Substitutions in a minibinder against a Limnohabitans polyhydroxyalkanoic acid system protein

A helical tryptophan was the most distinctive residue of the site, lying among hydrophobic and charged side chains. The target was a polyhydroxyalkanoic acid system family protein from Limnohabitans sp. Rim8, possibly a single domain of it, and the binder was a 67-residue design with three helices. All structures and outcomes here were computed, and none was confirmed by experiment.

Target sequence: MADIEIHRPHGLDLARAQGLAQEWLAQAQNDWGMLCTHSTLAGQDTVTFERVGAKGVLQVDATHFDMHISLGFLLRAYKKKIEETINRNLDEALGRLA

Starting binder sequence: HEEEEEEESREERRRKAQEVFEKVEEFQRRVAFTVAEAIKAGASESEIRAILERMLEEFKRAVDRIL

Here is the predicted structure of the unmutated complex.
Amino acid sequence: MADIEIHRPHGLDLARAQGLAQEWLAQAQNDWGMLCTHSTLAGQDTVTFERVGAKGVLQVDATHFDMHISLGFLLRAYKKKIEETINRNLDEALGRLA
Amino acid sequence: HEEEEEEESREERRRKAQEVFEKVEEFQRRVAFTVAEAIKAGASESEIRAILERMLEEFKRAVDRIL
């Protein structure tokens, strides 16, 4: 069971939603040193990300972002703050692209 | 103007996340080293537990200051 689950309609066309996921993948890799994978199947993009302390998956389809994050022992106490930050980032990204 | 404030806030959040991840890695390295040195010095289980509890409190304080 993931510690954080976000299911968020995006209101974007698929290409723009995919572009946003690519930006987040690049940020995770370049800024935070995460190990990431990216695949696309049947109109759904799946990005996995992992490092010591946190791991998760982002799925993007034509209508929604679906994110599931598991936190390690040290970060579990910060679950609420992490979720609030993710939602704020999503709000800003969707406002920028809408 | 609003775009500049949003970008600065987003960048700040990115920096904070990086700092928190660095604290996690630092904690793990320090625990391994500290426990190994305590064992070499003949520390008891209760002394090792006390050391680890203090290190965990320090980690939480450091992360709280970042966030």

At the start, the binder's second helix ran past target Trp32, Arg51, Val52 and Leu75, while its third helix met target Phe73, Leu74 and Tyr78. Each mutant was made from the best design so far, called the working design, and compared with it. All substitutions were in the binder.

Glu6Ala/Lys60Tyr seemed to hurt predicted binding. Glu6, in the first helix, had only grazed target Glu92, and Lys60, in the third, had shared a backbone hydrogen bond with target Tyr78. The mutant could not be placed reliably on the target, so neither substitution could be singled out. The starting design stayed.

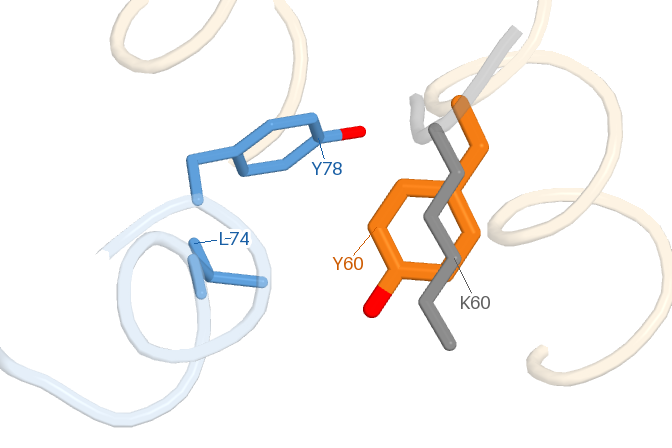
Lys60Tyr overlaid on the earlier pose near target Leu74 and Tyr78, with the old side chain gray, the new one orange and target residues blue. These views use one predicted model apiece and draw its polar contacts as dashes; the discussion ignores those that don't recur across predictions.

For Glu2Asn/Glu5Ser, the computed outcome was about flat for binding. Both positions lay in the first helix, with no lasting hold on the target before or after. Binder Leu67 lost its packing against target Lys81, apparently at little cost. The pair was not kept.

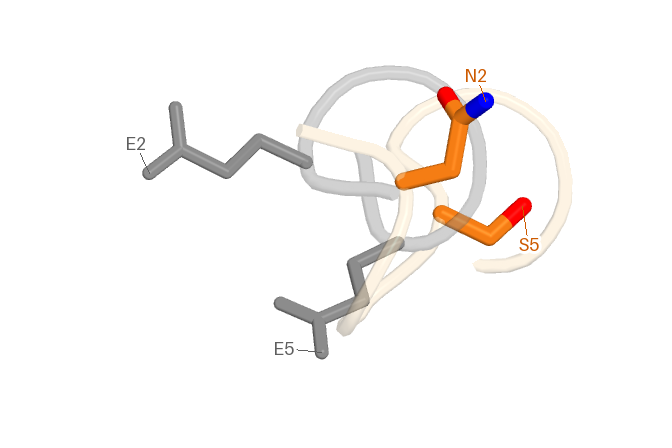
Glu2Asn/Glu5Ser, with no target residue near enough to be drawn.

Phe21Lys/Val24Phe/Glu25Met weakened predicted binding. In the second helix, Phe21 had rested against target Trp32, Met34 and Arg51, Val24 against target Val52 and Leu75, and Glu25 had formed a salt bridge with Arg51. No dependable complex emerged. A charge among hydrophobic groups, extra bulk and the removal of an acid were all plausible causes, and the mutant was dropped.

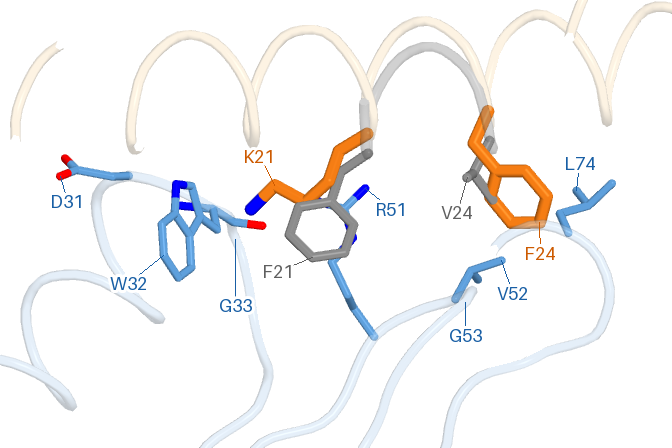
Phe21Lys and Val24Phe overlaid on the earlier pose near target Trp32, Arg51, Val52 and Leu74.

The Glu6Tyr/Arg13Tyr/Val24Tyr mutant looked, honestly, like a step backward in the predictions. Binder Arg13 had packed against target Thr85 and Arg88, hydrogen bonded to Asn89 and paired with Glu92. Tyrosine could not supply that charge, and it may have been too large at position 24, but the mutant's pose was too uncertain to tell. The working design was unchanged.

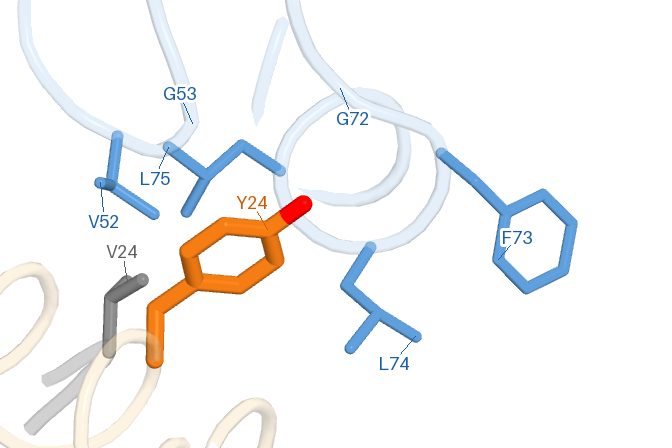
Val24Tyr near target Val52, Phe73, Leu74 and Leu75.

Gln28Lys/Lys60Tyr/Val63Ile appeared to harm modelled binding. Binder Gln28 had lain against target Val52, while Lys60 and Val63 both met target Tyr78. Changing two neighbors of that ring together may have crowded it, though there was no trustworthy pose in which to check. None of the substitutions was retained.

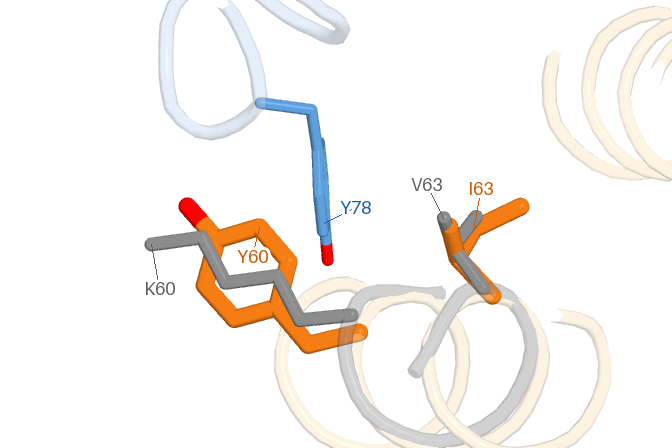
Lys60Tyr and Val63Ile overlaid on the earlier pose beside target Tyr78.

Computed against the working design, Arg14Ser/Ala17Phe/Val24Gln came out positive for binding. Ala17 had touched only target Trp32, whereas Phe17 also reached target Ile82 and Thr85, suggesting that the ring filled vacant hydrophobic space. Ser14 traded the arginine's salt bridge with target Asp31 for hydrogen bonds to Gln27, Asp31 and Trp32. Gln24 kept target Leu75 and exchanged Val52 for Leu74. Credit could not be divided, and all three entered the working design.

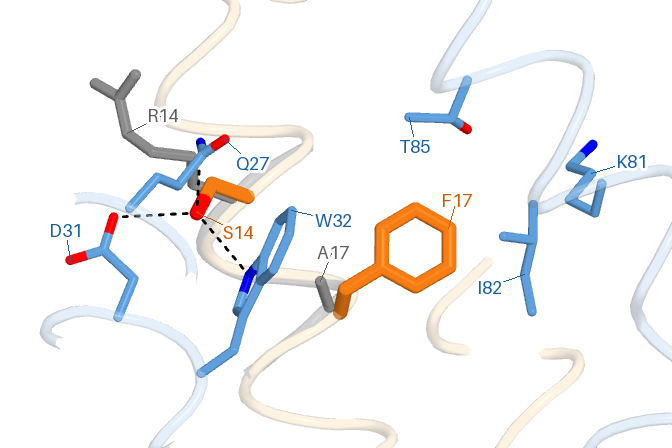
Arg14Ser and Ala17Phe near target Gln27, Asp31, Trp32, Ile82 and Thr85.

Glu5Ser/Gln24Val improved predicted binding. Position 5 stayed clear of the target, while the restored valine gave up target Leu74 and again sat against Val52 and Leu75. A compact nonpolar side chain probably suited those aliphatic neighbors better than an amide did. Glu5Ser had been part of a neutral pair earlier, which pointed to the valine without proving it. Both were carried forward.

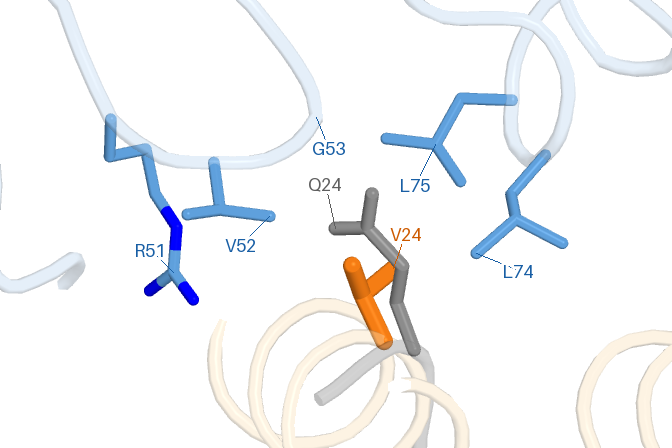
Gln24Val near target Val52, Leu74 and Leu75.

In the predictions, the Glu6Ala/Gln18Leu mutant looked like a setback. Position 6 had no stable contact either way. Binder Gln18 had packed on target Asp31 and hydrogen bonded to its backbone, whereas leucine, with no polar group to offer, leaned on Trp32. Binder Glu25 gained packing with target Val52, but hydrogen bonds from binder Ser14 to Asp31 and Phe21 to Arg51 disappeared. Those polar losses may have outweighed the new packing, and the pair was discarded.

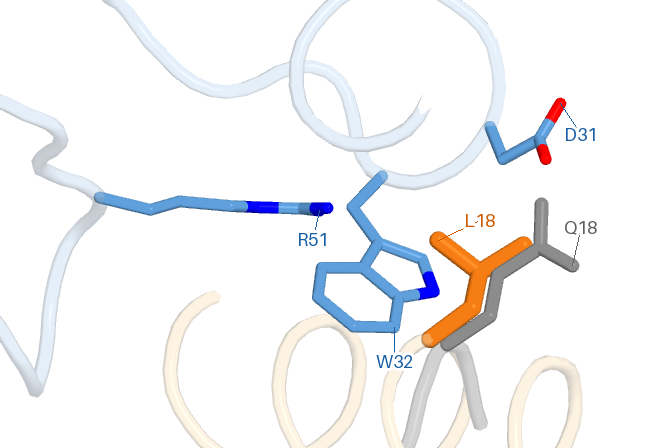
Gln18Leu near target Asp31, Trp32 and Arg51.

Arg13Val/Gln18Arg/Phe21Glu seemed to hurt predicted binding severely, and its placement on the target was unresolved. It removed the charge that paired with target Glu92, replaced the amide beside target Asp31, and put an acid where a ring had lain among target Trp32, Met34, Arg51 and Leu75. Burying a carboxylate there would likely be costly, although that substitution was not isolated. The working design stood.

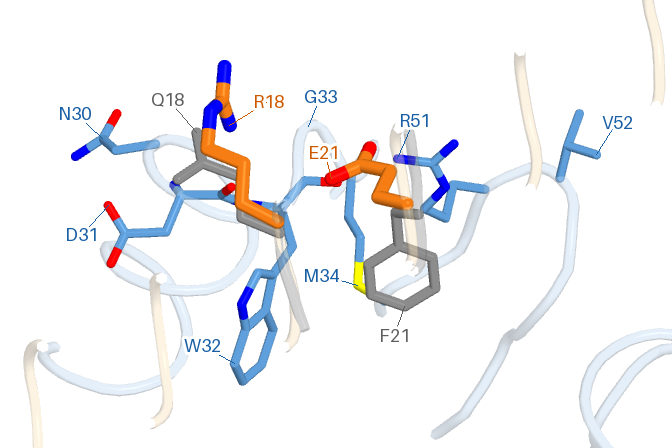
Phe21Glu and Gln18Arg overlaid on the earlier pose near target Asp31, Trp32, Met34 and Arg51.

The computed outcome for Phe21Leu/Phe59Leu/Val63Thr was strongly negative for binding, again without a credible pose. Besides shrinking the ring at 21, it reduced the side chain against target Leu74 and made the one against target Tyr78 more polar. The leucines remained hydrophobic, so size and shape may have mattered as well. The mutant was set aside.

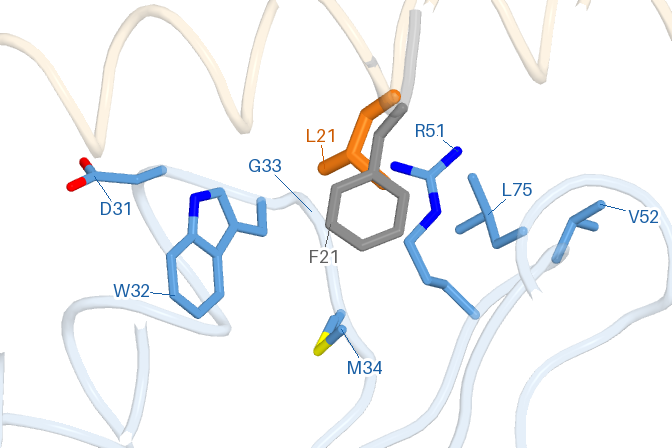
Phe21Leu overlaid on the earlier pose near target Trp32, Met34, Arg51 and Leu75.

Glu6Ala/Glu25Asp strengthened predicted binding. Ala6 made no steady contact, and Asp25 preserved the salt bridge with target Arg51 while losing the glutamate's packing against it. The shorter acid may have held the charge pair with less flexibility, but the contacts did not really explain the gain. Both joined the working design.

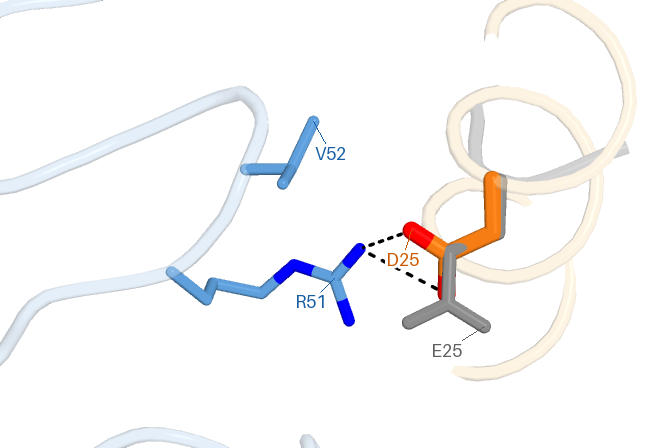
Glu25Asp near target Arg51 and Val52.

Honestly, the Ser14Ala/Lys60Tyr mutant looked like an improvement in modelled binding. Ala14 shed the serine's side-chain hydrogen bonds and kept just the backbone bond with target Trp32. Tyr60 retained the backbone bond with target Tyr78 and added packing against it, a plausible benefit of bringing aromatic side chains together. Lys60Tyr had appeared in two poorer mutants, so its effect may have depended on the surrounding sequence. Both substitutions were kept.

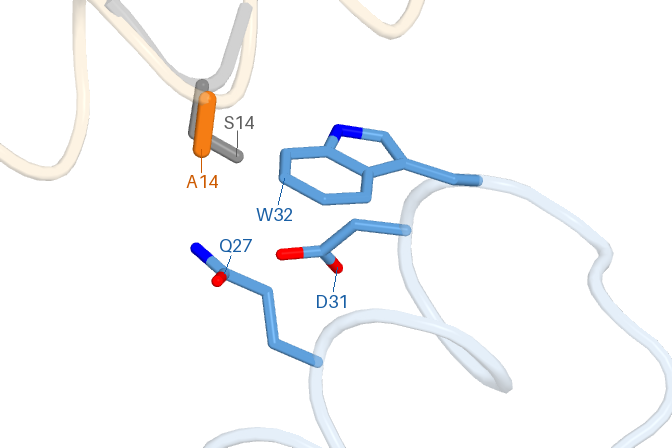
Ser14Ala near target Gln27, Asp31 and Trp32.

Ala14Arg/Gln18Leu appeared to reduce predicted binding. Arg14 recovered its packing on target Gln27 and Asp31 and its salt bridge with Asp31, and binder Val20 picked up target Leu75. Leu18, however, only brushed Asp31 and Trp32, where glutamine had packed on Asp31. This was another loss involving leucine at 18, consistent with a preference for a polar neighbor beside that acid. Neither was adopted.

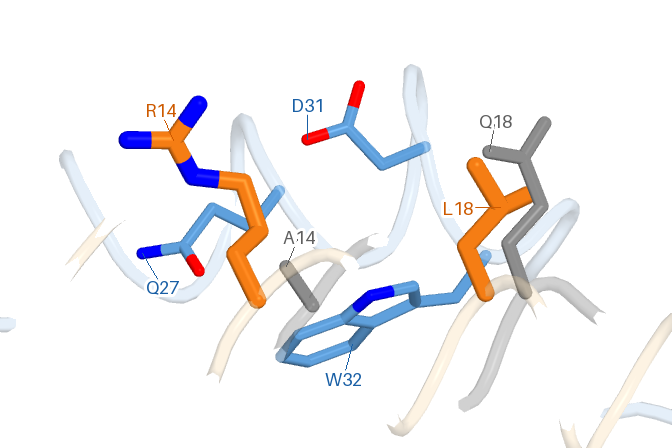
Ala14Arg/Gln18Leu near target Gln27, Asp31 and Trp32.

Ala14Arg/Glu45Lys was computed to leave binding roughly level. Position 45, in the third helix, stayed off the interface. Arg14 packed against target Gln27, Asp31 and Trp32 and formed the Asp31 salt bridge, yet brought no evident gain, perhaps because ordering a long, solvated side chain offset the attraction. This also made Leu18 the likelier culprit in the preceding mutant. The working design kept Ala14 and Glu45.

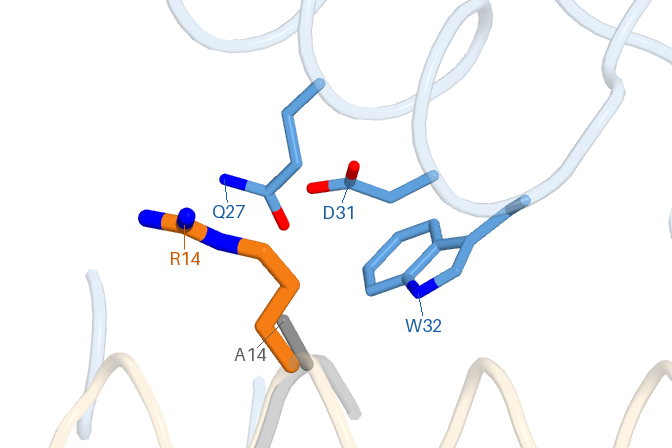
Ala14Arg near target Gln27, Asp31 and Trp32.

Glu2Asn/Ala14Arg/Phe17Thr sharply weakened predicted binding. Asn2 made no lasting contact, and Arg14 paired with target Asp31 but lost the backbone bond with Trp32. Thr17 still touched Trp32 but no longer reached target Ile82 or Thr85, and binder Phe21 lost its backbone bond with target Arg51. Since the other two substitutions had each appeared in neutral mutants, removal of the ring at 17 was the most likely cause. The mutant was rejected.

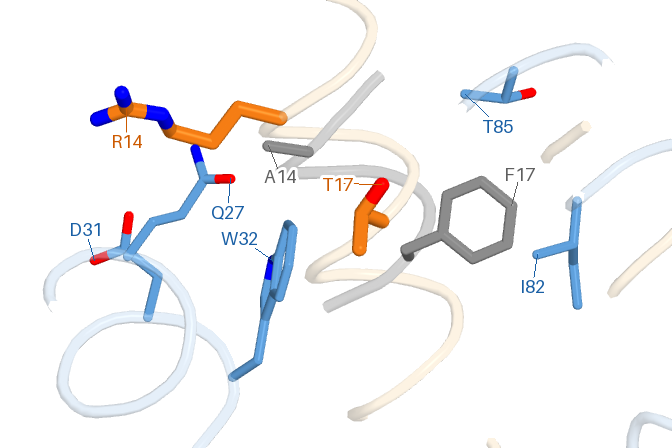
Ala14Arg and Phe17Thr near target Asp31, Trp32, Ile82 and Thr85.

The Ala14Arg/Gln28Asn mutant looked like a step backward for computed binding. Arg14 met target Gln27 and kept the backbone bond with Trp32, but formed no salt bridge. The shorter Asn28 only skimmed target Val52 and Leu74, where glutamine had packed on Val52. Binder Val24 also lost Val52, and Phe21 lost its bond with Arg51. Binder Arg13, Phe17 and Val20 gained packing on target Asn89, Ile86 and Leu75, respectively, suggesting that the helix had shifted away from the target's strand. The pair was not kept.

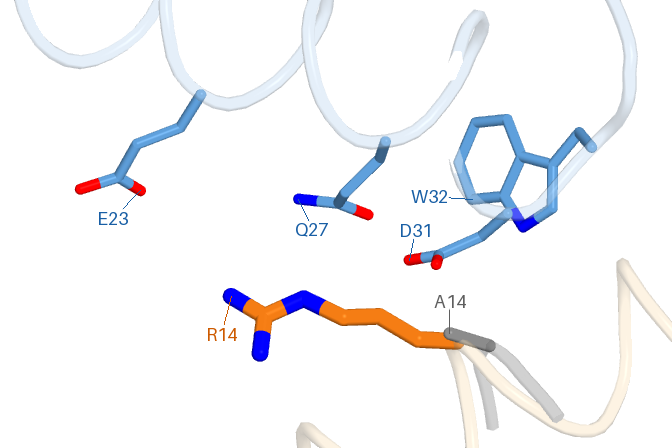
Ala14Arg near target Glu23, Gln27, Asp31 and Trp32.

The best design overall was therefore the one reached with Ser14Ala/Lys60Tyr. It differed from the start by Glu5Ser/Glu6Ala/Arg14Ala/Ala17Phe/Glu25Asp/Lys60Tyr, had a confidently modelled interface, and was predicted to bind far better.

Final binder sequence: HEEESAEESREERARKFQEVFEKVDEFQRRVAFTVAEAIKAGASESEIRAILERMLEEFYRAVDRIL

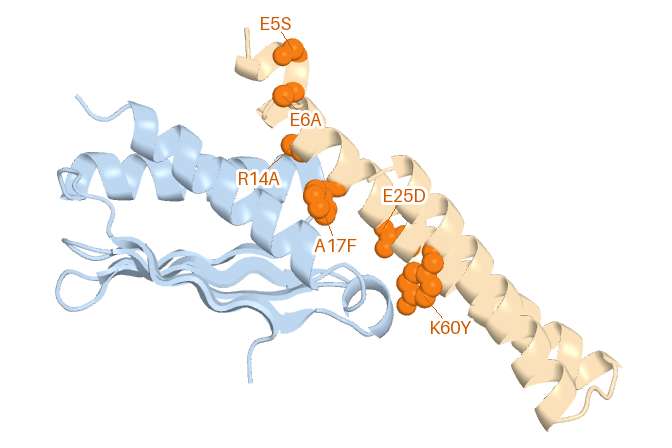
The whole final complex, with the target pale blue, the binder pale orange and the side chains that differ from the start as orange spheres.

The predictions favored a hydrophobic center on the binder's second helix: Phe17 spanning target Trp32, Ile82 and Thr85, Phe21 among target Trp32, Met34, Arg51, Ala54 and Leu75, and a compact Val24 against target Val52 and Leu75. Binder Phe27 and Phe59 covered target Leu74, Leu56 met Phe73, and Tyr60, Val63, Asp64 and Leu67 gathered around target Tyr78.

Around that center, the favored design placed an acid at 25 for target Arg51, an arginine at 13 for target Glu92 and Asn89, and glutamines at 18 and 28 for target Asp31 and Val52. Binder Glu7 and Arg10 paired with target Arg88 and Glu23, though neither position was varied. Alanine sufficed at 14, where an added salt bridge brought no predicted benefit. Because substitutions always came in groups, the cautions remained inferences, but the predictions argued against a small residue at 17, a charged or smaller one at 21, an aromatic or polar one at 24, leucine at 18, a shortened amide at 28, and loss of the arginine at 13.